Minibinder design against a Shewanella TraR/DksA regulator

The target is a TraR/DksA family transcriptional regulator from Shewanella.

Target sequence: MSTTHIRHELSELEANLRKEIGALPPFLEAIGEHYASLSLAELIDKLAQTPLADHPLFCQLNKLDAAFCQLDLGLYGLCSDCEAEIETERLSQDPTEQRCASCAEHYQHEHRHELRLTH

Starting binder: NKKIFRQLRILLRAFEFKQIRKKRADFVEKFKKAKGGDKMKVWREFREAVKEVRRIVDAFLEIIDELEALQ

Structure prediction before any mutation:
């Protein structure tokens, strides 16, 4: 997969995640109507100060931000725990995946409550 | 009071998030300056630092869980 293709997939995911977050009216009152003008980093910083910090969509935004960072640094597709290449099928299912199958299973055993910021 | 325990978890998550963001910013700068095999060493150091923050936060979350269970 080329860097251009991966960046396109991540950008489409960003657009979709922003739409899903915008559909959460009770929590978006704290952020306001102008969240669309915020960069991804700015949006994440604002959401971190709200009860939405526990929401699964916030976790997905953080994984997306990490994936963009990894892509820019040439680290995209490497497992954050063991440095092995993440399985192609796992990345096709979630382009922001941070762990290979083995490390994901180990992580789930140790952290069964909620998703954590990976990087 | 369950409200207090939820507020403590929110504050602890906010602290964890800020620590990881600071460590990532430092990592990005170091990684861009590092050469050859030092790049992967810088990345490993960042990953270990993040794991340490999570370990500490997990310990506090476990204490909060135990305190709430006593209510």
């Amino acid at each position: 997969m080329s860097t251009t293709h991966i960046r396109h997939e991540l950008s489409e995911l960003e657009a979709n995640l922003r739409k899903e977050i915008g559909a959460l009216p009770p929590f978006l009152e704290a952020i306001g109507e102008h969240y669309a003008s915020l960069s991804l980093a700015e949006l994440i910083d604002k959401l971190a100060q709200t009860p939405l910090a526990d929401h699964p969509l916030f976790c997905q935004l953080n994984k997306l931000d990490a994936a963009f960072c990894q892509l820019d640094l040439g680290l995209y597709g490497l497992c954050s725990d063991c440095e092995a290449e993440i399985e192609t099928e796992r990345l096709s299912q979630d382009p922001t995946e941070q762990r290979c199958a083995s490390c994901a299973e180990h992580y789930q055993h140790e952290h069964r409550h909620e998703l954590r910021l990976t990087h | 009071n369950k409200k207090i325990f939820r507020q403590l978890r929110i504050l602890l998550r906010a602290f964890e998030f800020k620590q990881i963001r600071k460590k990532r910013a430092d990592f990005v700068e170091k990684f861009k300056k590092a050469k050859g095999g030092d790049k992967m060493k810088v990345w490993r150091e960042f990953r270990e630092a993040v794991k340490e923050v999570r370990r500490i936060v997990d310990a506090f979350l476990e204490i909060i869980d135990e305190l709430e269970a006593l209510q």

Every structure and binding outcome described here is computed, not measured.

Step 1 makes two replacements in the binder's second helix, R to H at position 44 and R to Q at position 47. Both arginines form salt bridges with target E83, and R47 also hydrogen-bonds to the backbone of S80 and D81. The variant ranks about the same and is set aside. H44 only grazes E83 and Q47 rests on S80, so these salt bridges appear dispensable.

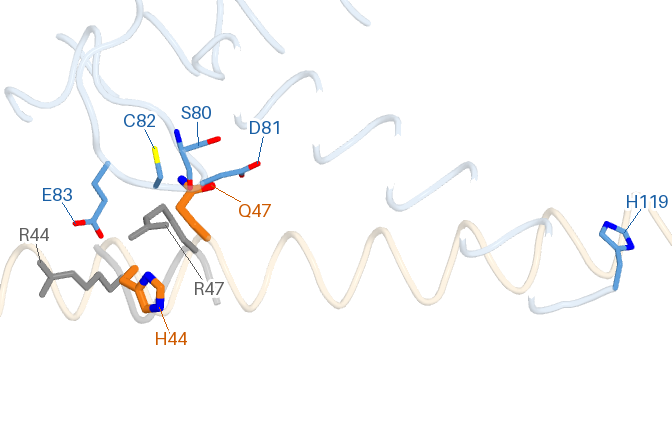
R to Q at 47 and R to H at 44 near target S80, D81 and E83, with old side chains gray, new ones orange and target residues blue. In every panel, a dashed line is a polar contact in that particular model; the text follows the consensus of the predictions, so the two can differ.

Step 2 changes M to K at position 40, which brushes target L75, and R to K at position 44, the partner of target E83. The calculation has no real preference, and the running best stays. K44 makes no lasting contact, but K40 now pairs with E83, perhaps standing in for it.

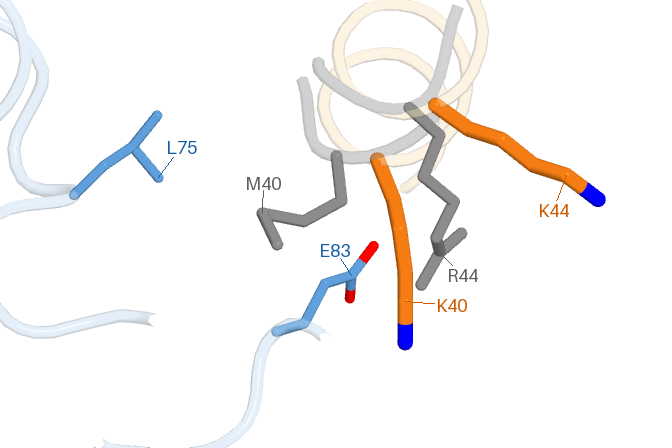
M to K at 40 and R to K at 44, with target L75 and E83.

Step 3 tries R to L at position 13 and R to M at position 44. In the first helix, R13 lies against target E114 and R116 and pairs with E114, while R44 pairs with E83. The result is a poorer predicted binder. L13 packs against target L115 and R116, and M44 hardly reaches E83. The new packing may not make up for the lost charge pairs.

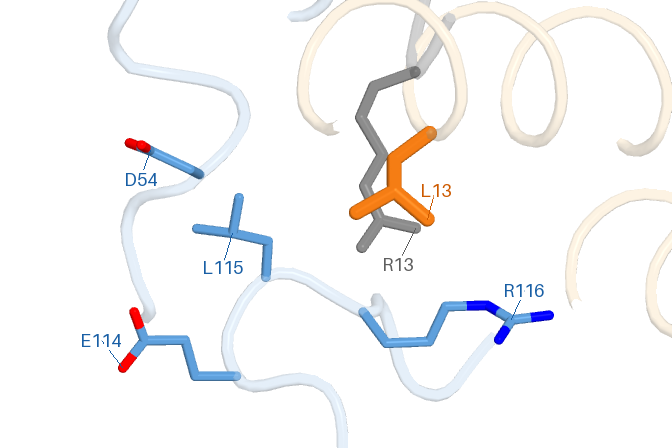
R to L at 13, with target E114, L115 and R116.

Step 4 combines R to K at position 21 with R to H at position 44. Binder R21 bridges the target's D45 and D65, and R44 pairs with E83. This variant ranks worse. H44 hydrogen-bonds to E83, while K21 keeps D45 but loses D65. Since H44 was tolerated in step 1, suspicion falls on the lysine, which cannot spread its charge as arginine does.

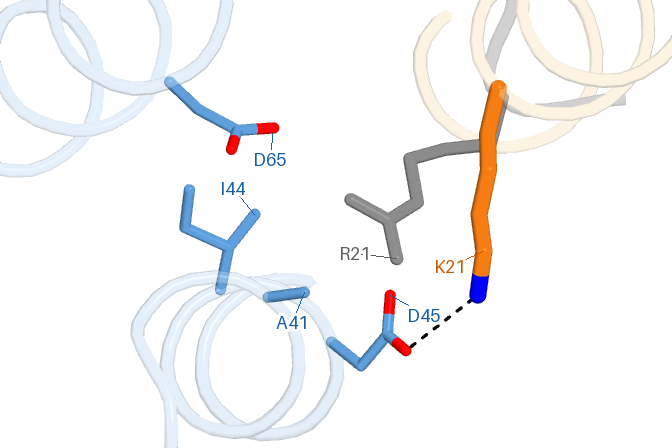
R to K at 21, with target D45 and D65.

Step 5 changes F to D at position 17 and F to V at position 46. F17 sits against target I44, A48, F58 and N62, whereas F46 has no stable contact with the target. The variant is strongly disfavored by the calculation, which cannot place it reliably. Aspartate probably suits this largely nonpolar patch badly, especially near target D45, though losing F46 could also unsettle the binder's fold.

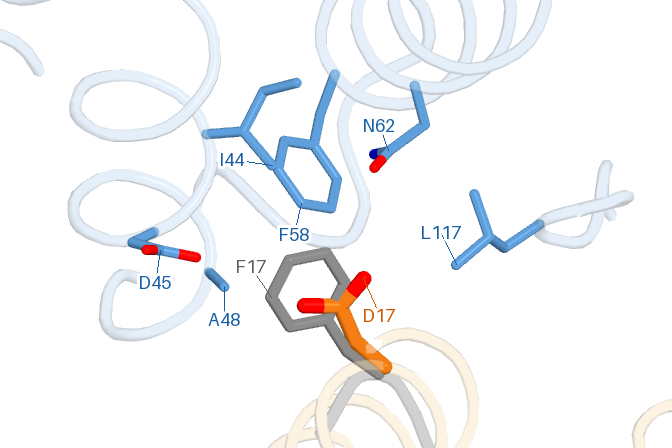
F to D at 17, laid onto the earlier pose, with target I44, A48, F58 and N62.

Step 6 tests F to W at position 31 and M to I at position 40. F31 covers target L73 and L75, and M40 skims L75. The design is much less likely to bind, by the model. W31 still covers both leucines, I40 grazes target E83, and binder R13 and E16 lose touch with target R116. The local contacts do not explain so large a drop.

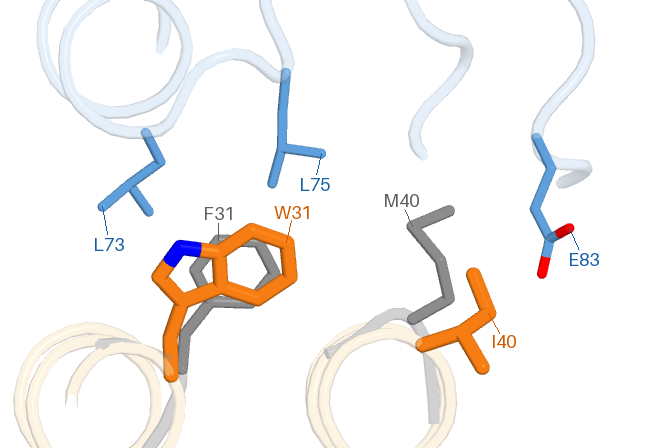
F to W at 31 and M to I at 40, with target L73, L75 and E83.

Step 7 brings R to F at position 21 and R to Y at position 24. Both arginines pair with target D65; R21 also pairs with D45, and R24 lies along A66 and C69. The variant ranks far worse, with no dependable bound structure. The likely reason is that uncharged rings cannot complement these aspartates.

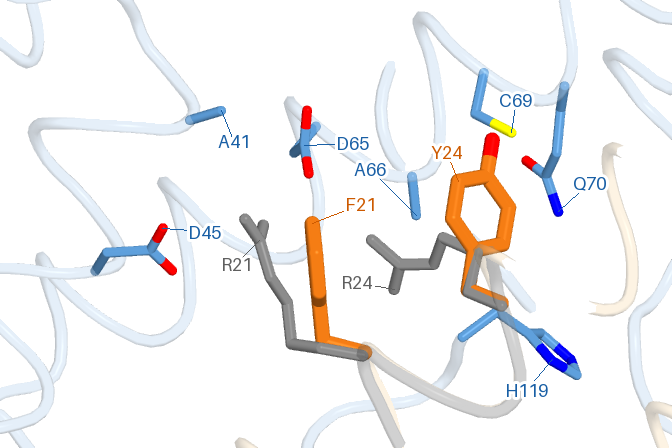
R to F at 21 and R to Y at 24, laid onto the earlier pose, with target D45, D65, A66 and C69.

Step 8 changes F to Y at position 17, on the target patch of I44, A48, F58 and N62, and I to Q at position 20, which just reaches target H119. This is a better predicted binder and becomes the running best, carrying both replacements forward. Y17 stays against A48, F58 and N62, Q20 has no lasting contact, and binder R54 gains packing and a hydrogen bond with target Y107. Tyrosine may suit a patch with a polar rim, but the two effects cannot be separated.

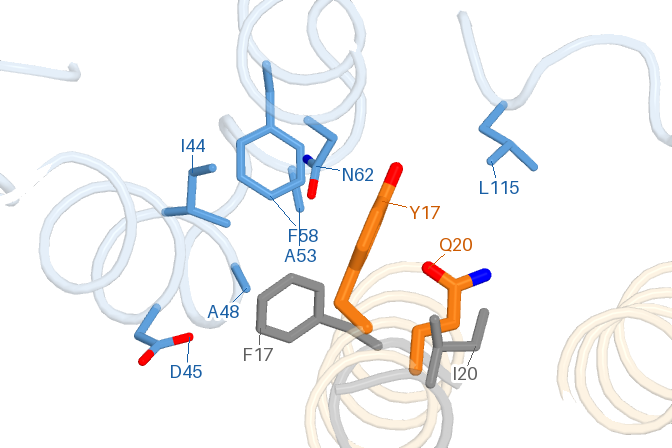
F to Y at 17 and I to Q at 20, with target I44, A48, F58 and N62.

Step 9 makes K to Y at position 18 and R to Y at position 54. K18 has no regular target partner; R54 hydrogen-bonds to target Y107 but lies near the like-charged R99. The ranking is essentially unchanged, and neither replacement is kept. Y18 hydrogen-bonds to target Q49, and Y54 lies along R116, L117 and T118, bonding to the L117 backbone. These gains may merely offset the lost Y107 contact.

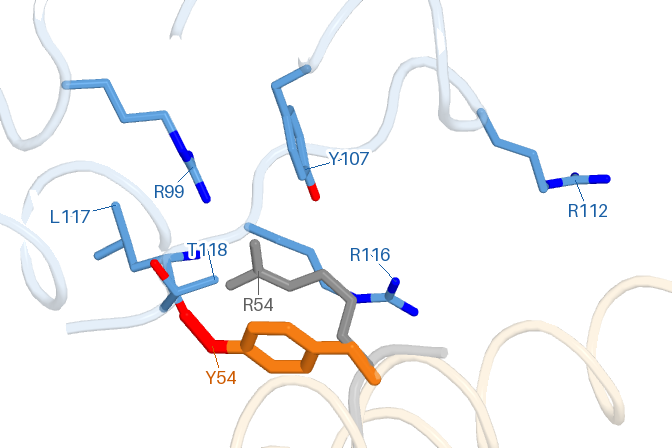
R to Y at 54, with target R99, Y107, R116, L117 and T118.

Step 10 tries F to Q at position 27 and K to E at position 32, both of which lean on target L73. The variant is a much poorer predicted binder, and its placement is uncertain. It may suffer from losing nonpolar cover over the leucine, from reversing a charge against a generally acidic target, or from both.

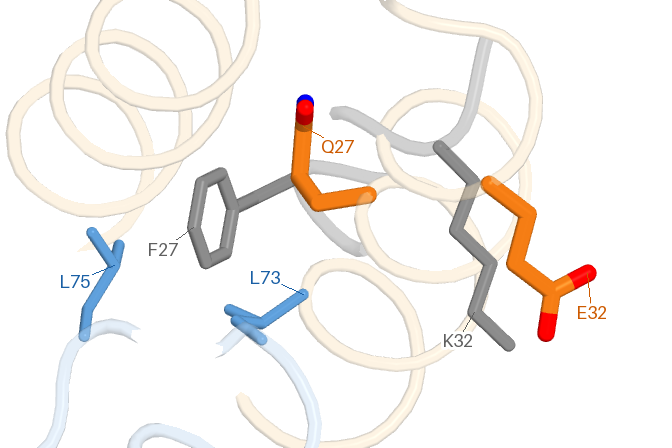
F to Q at 27 and K to E at 32, with target L73 and L75.

Step 11 changes A to Q at position 14 and Y to Q at position 17. A14 grazes target A48, and Y17 packs against A48, F58 and N62. The variant is about as likely to bind, by the model, and the running best stands. Q14 lightly touches A48 and Q49, and Q17 only skims the patch. A ring at 17 thus seems not to be essential, at least alongside Q14.

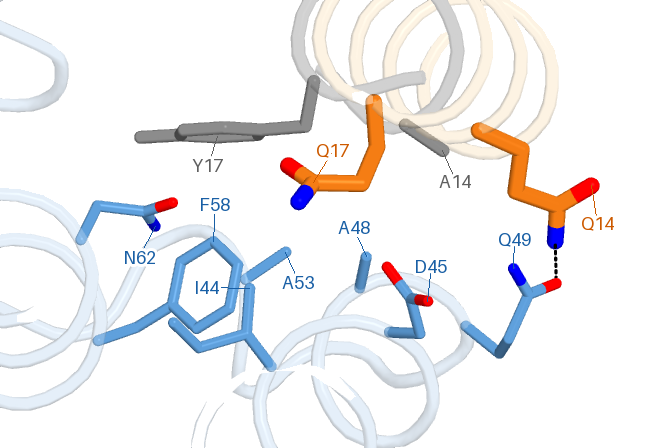
A to Q at 14 and Y to Q at 17, with target A48, Q49, F58 and N62.

Step 12 pairs R to Y at position 21 with K to R at position 51. R21 bridges target D45 and D65, and K51 brushes D81. The calculation heavily disfavors the variant and finds no trustworthy pose. Because the replacement at 51 preserves charge, the likelier cause is the loss of positive charge at 21, echoing step 7.

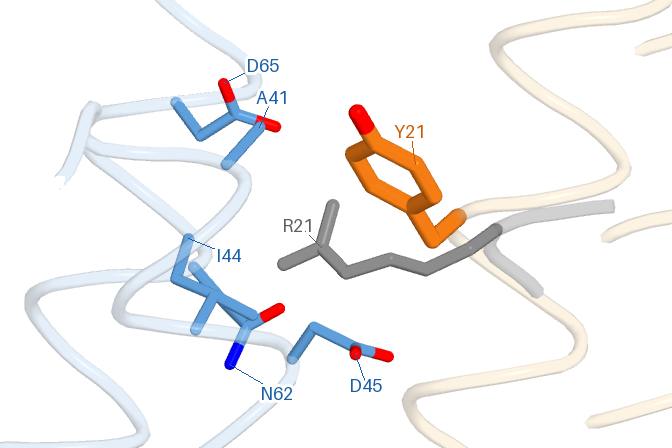
R to Y at 21, laid onto the earlier pose, with target D45 and D65.

Step 13 tests R to S at position 13 and F to M at position 31. In the running best, R13 pairs with target D54, and F31 covers L73 and L75. The variant ranks much worse. S13 touches D54 and hydrogen-bonds to the A53 backbone, while binder R6 takes over the salt bridge. M31 reaches only L73, and binder K32 slips off that leucine. A loosened leucine patch is a plausible cause, though the serine may contribute.

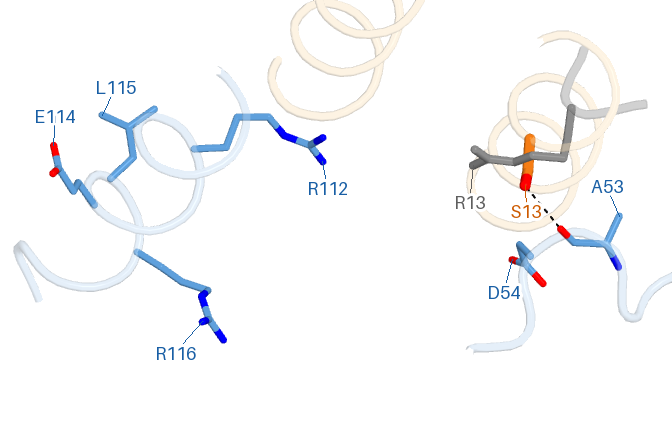
R to S at 13, with target A53 and D54.

Step 14 changes E to D at position 16, which has no stable target contact in the running best, and R to H at position 44, the partner of target E83. The design is less likely to bind, by the model. D16 finds no partner either, H44 only grazes E83, and binder R54 loses its hydrogen bond to target Y107. Given the tolerance for H44 in step 1, the contacts offer no clear explanation.

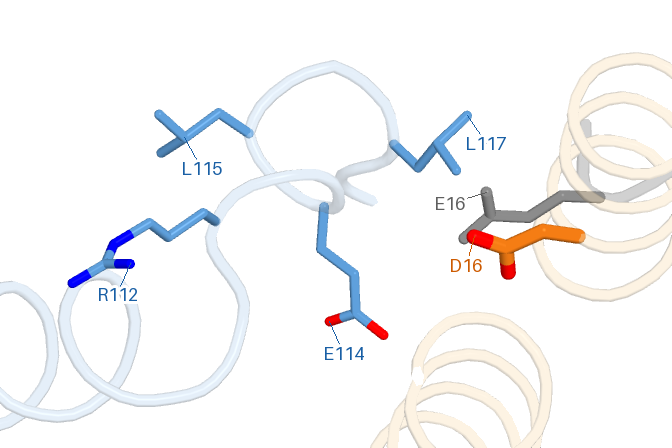
E to D at 16, with target R112, E114, L115 and L117.

Step 15 combines A to Q at position 14 with R to Y at position 54. A14 grazes target A48, and R54 contacts Y107 close to R99. The variant is favored by the calculation and becomes the running best. Q14 hydrogen-bonds to the A48 backbone, and Y54 packs against target R116, with the repulsion from R99 gone. Each replacement appeared earlier with a different partner and no net gain, so the benefit may depend on having both.

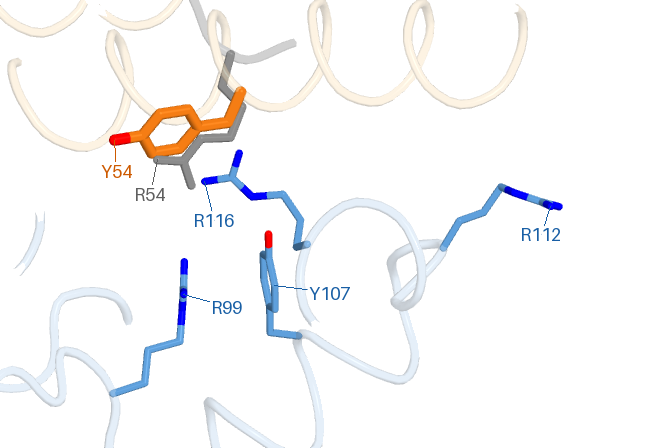
R to Y at 54, with target R99, Y107 and R116.

Step 16 makes R to K at position 13 and K to A at position 32. R13 lies against target A53 and pairs with D54, and K32 leans on L73. The variant ranks level with the running best and is not kept. K13 touches D54 without a salt bridge, and A32 has no lasting contact, suggesting that neither the bridge nor the K32 packing is essential.

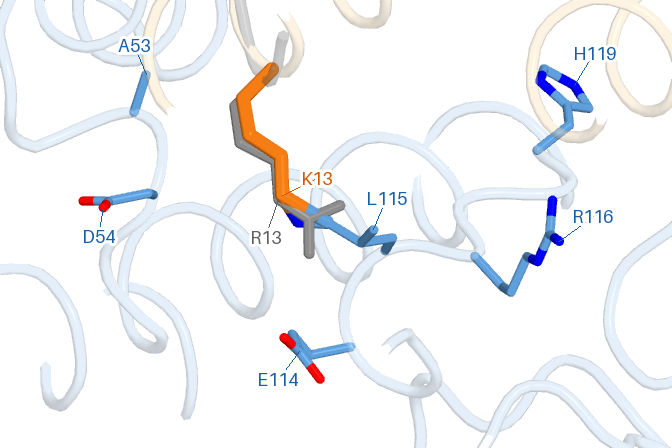
R to K at 13, with target A53, D54 and R116.

The overall best is the design from step 15, with Q14, Y17, Q20 and Y54. It is a far better predicted binder than the start, and its interface is modelled with confidence.

Final binder: NKKIFRQLRILLRQFEYKQQRKKRADFVEKFKKAKGGDKMKVWREFREAVKEVYRIVDAFLEIIDELEALQ

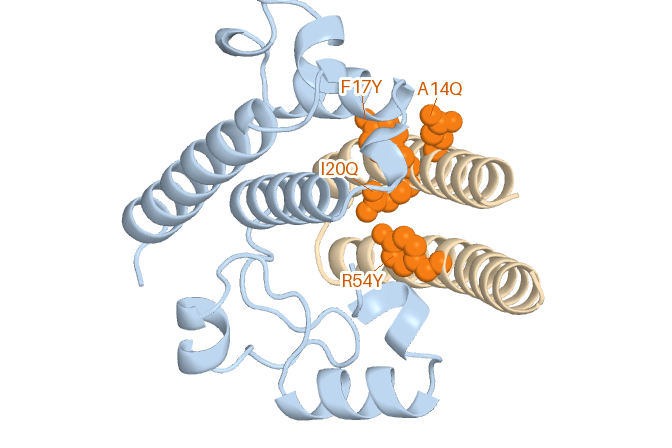
The final complex, with the target pale blue, the binder pale orange and side chains that differ from the start as orange spheres.

Against this target, the predictions favor positive charge facing the aspartates and nonpolar cover over the leucines, though paired replacements make each assignment an inference. In the final model, binder R21 and R24 pair with target D45 and D65, and every variant that replaces R21 ranks worse, especially those with a ring there. Binder F27 and F31, joined by V28 and W43, cover the patch of target L73, L75 and L78. Variants that replace either phenylalanine rank far worse.

At binder position 17, tyrosine packs on target I44, A48, F58 and N62 and finally hydrogen-bonds to D45. Glutamine is tolerated there alongside Q14, while aspartate is best avoided. The calculation favors Q14 at the target's A48 backbone together with Y54 against R116, which binder E16 and D58 also hold through salt bridges. Position 13 appears to prefer a long, positive side chain over leucine or serine. Binder positions 32, 44 and 47 look more forgiving, although the variant with glutamate at 32 and most of those without a positive residue at 44 rank worse.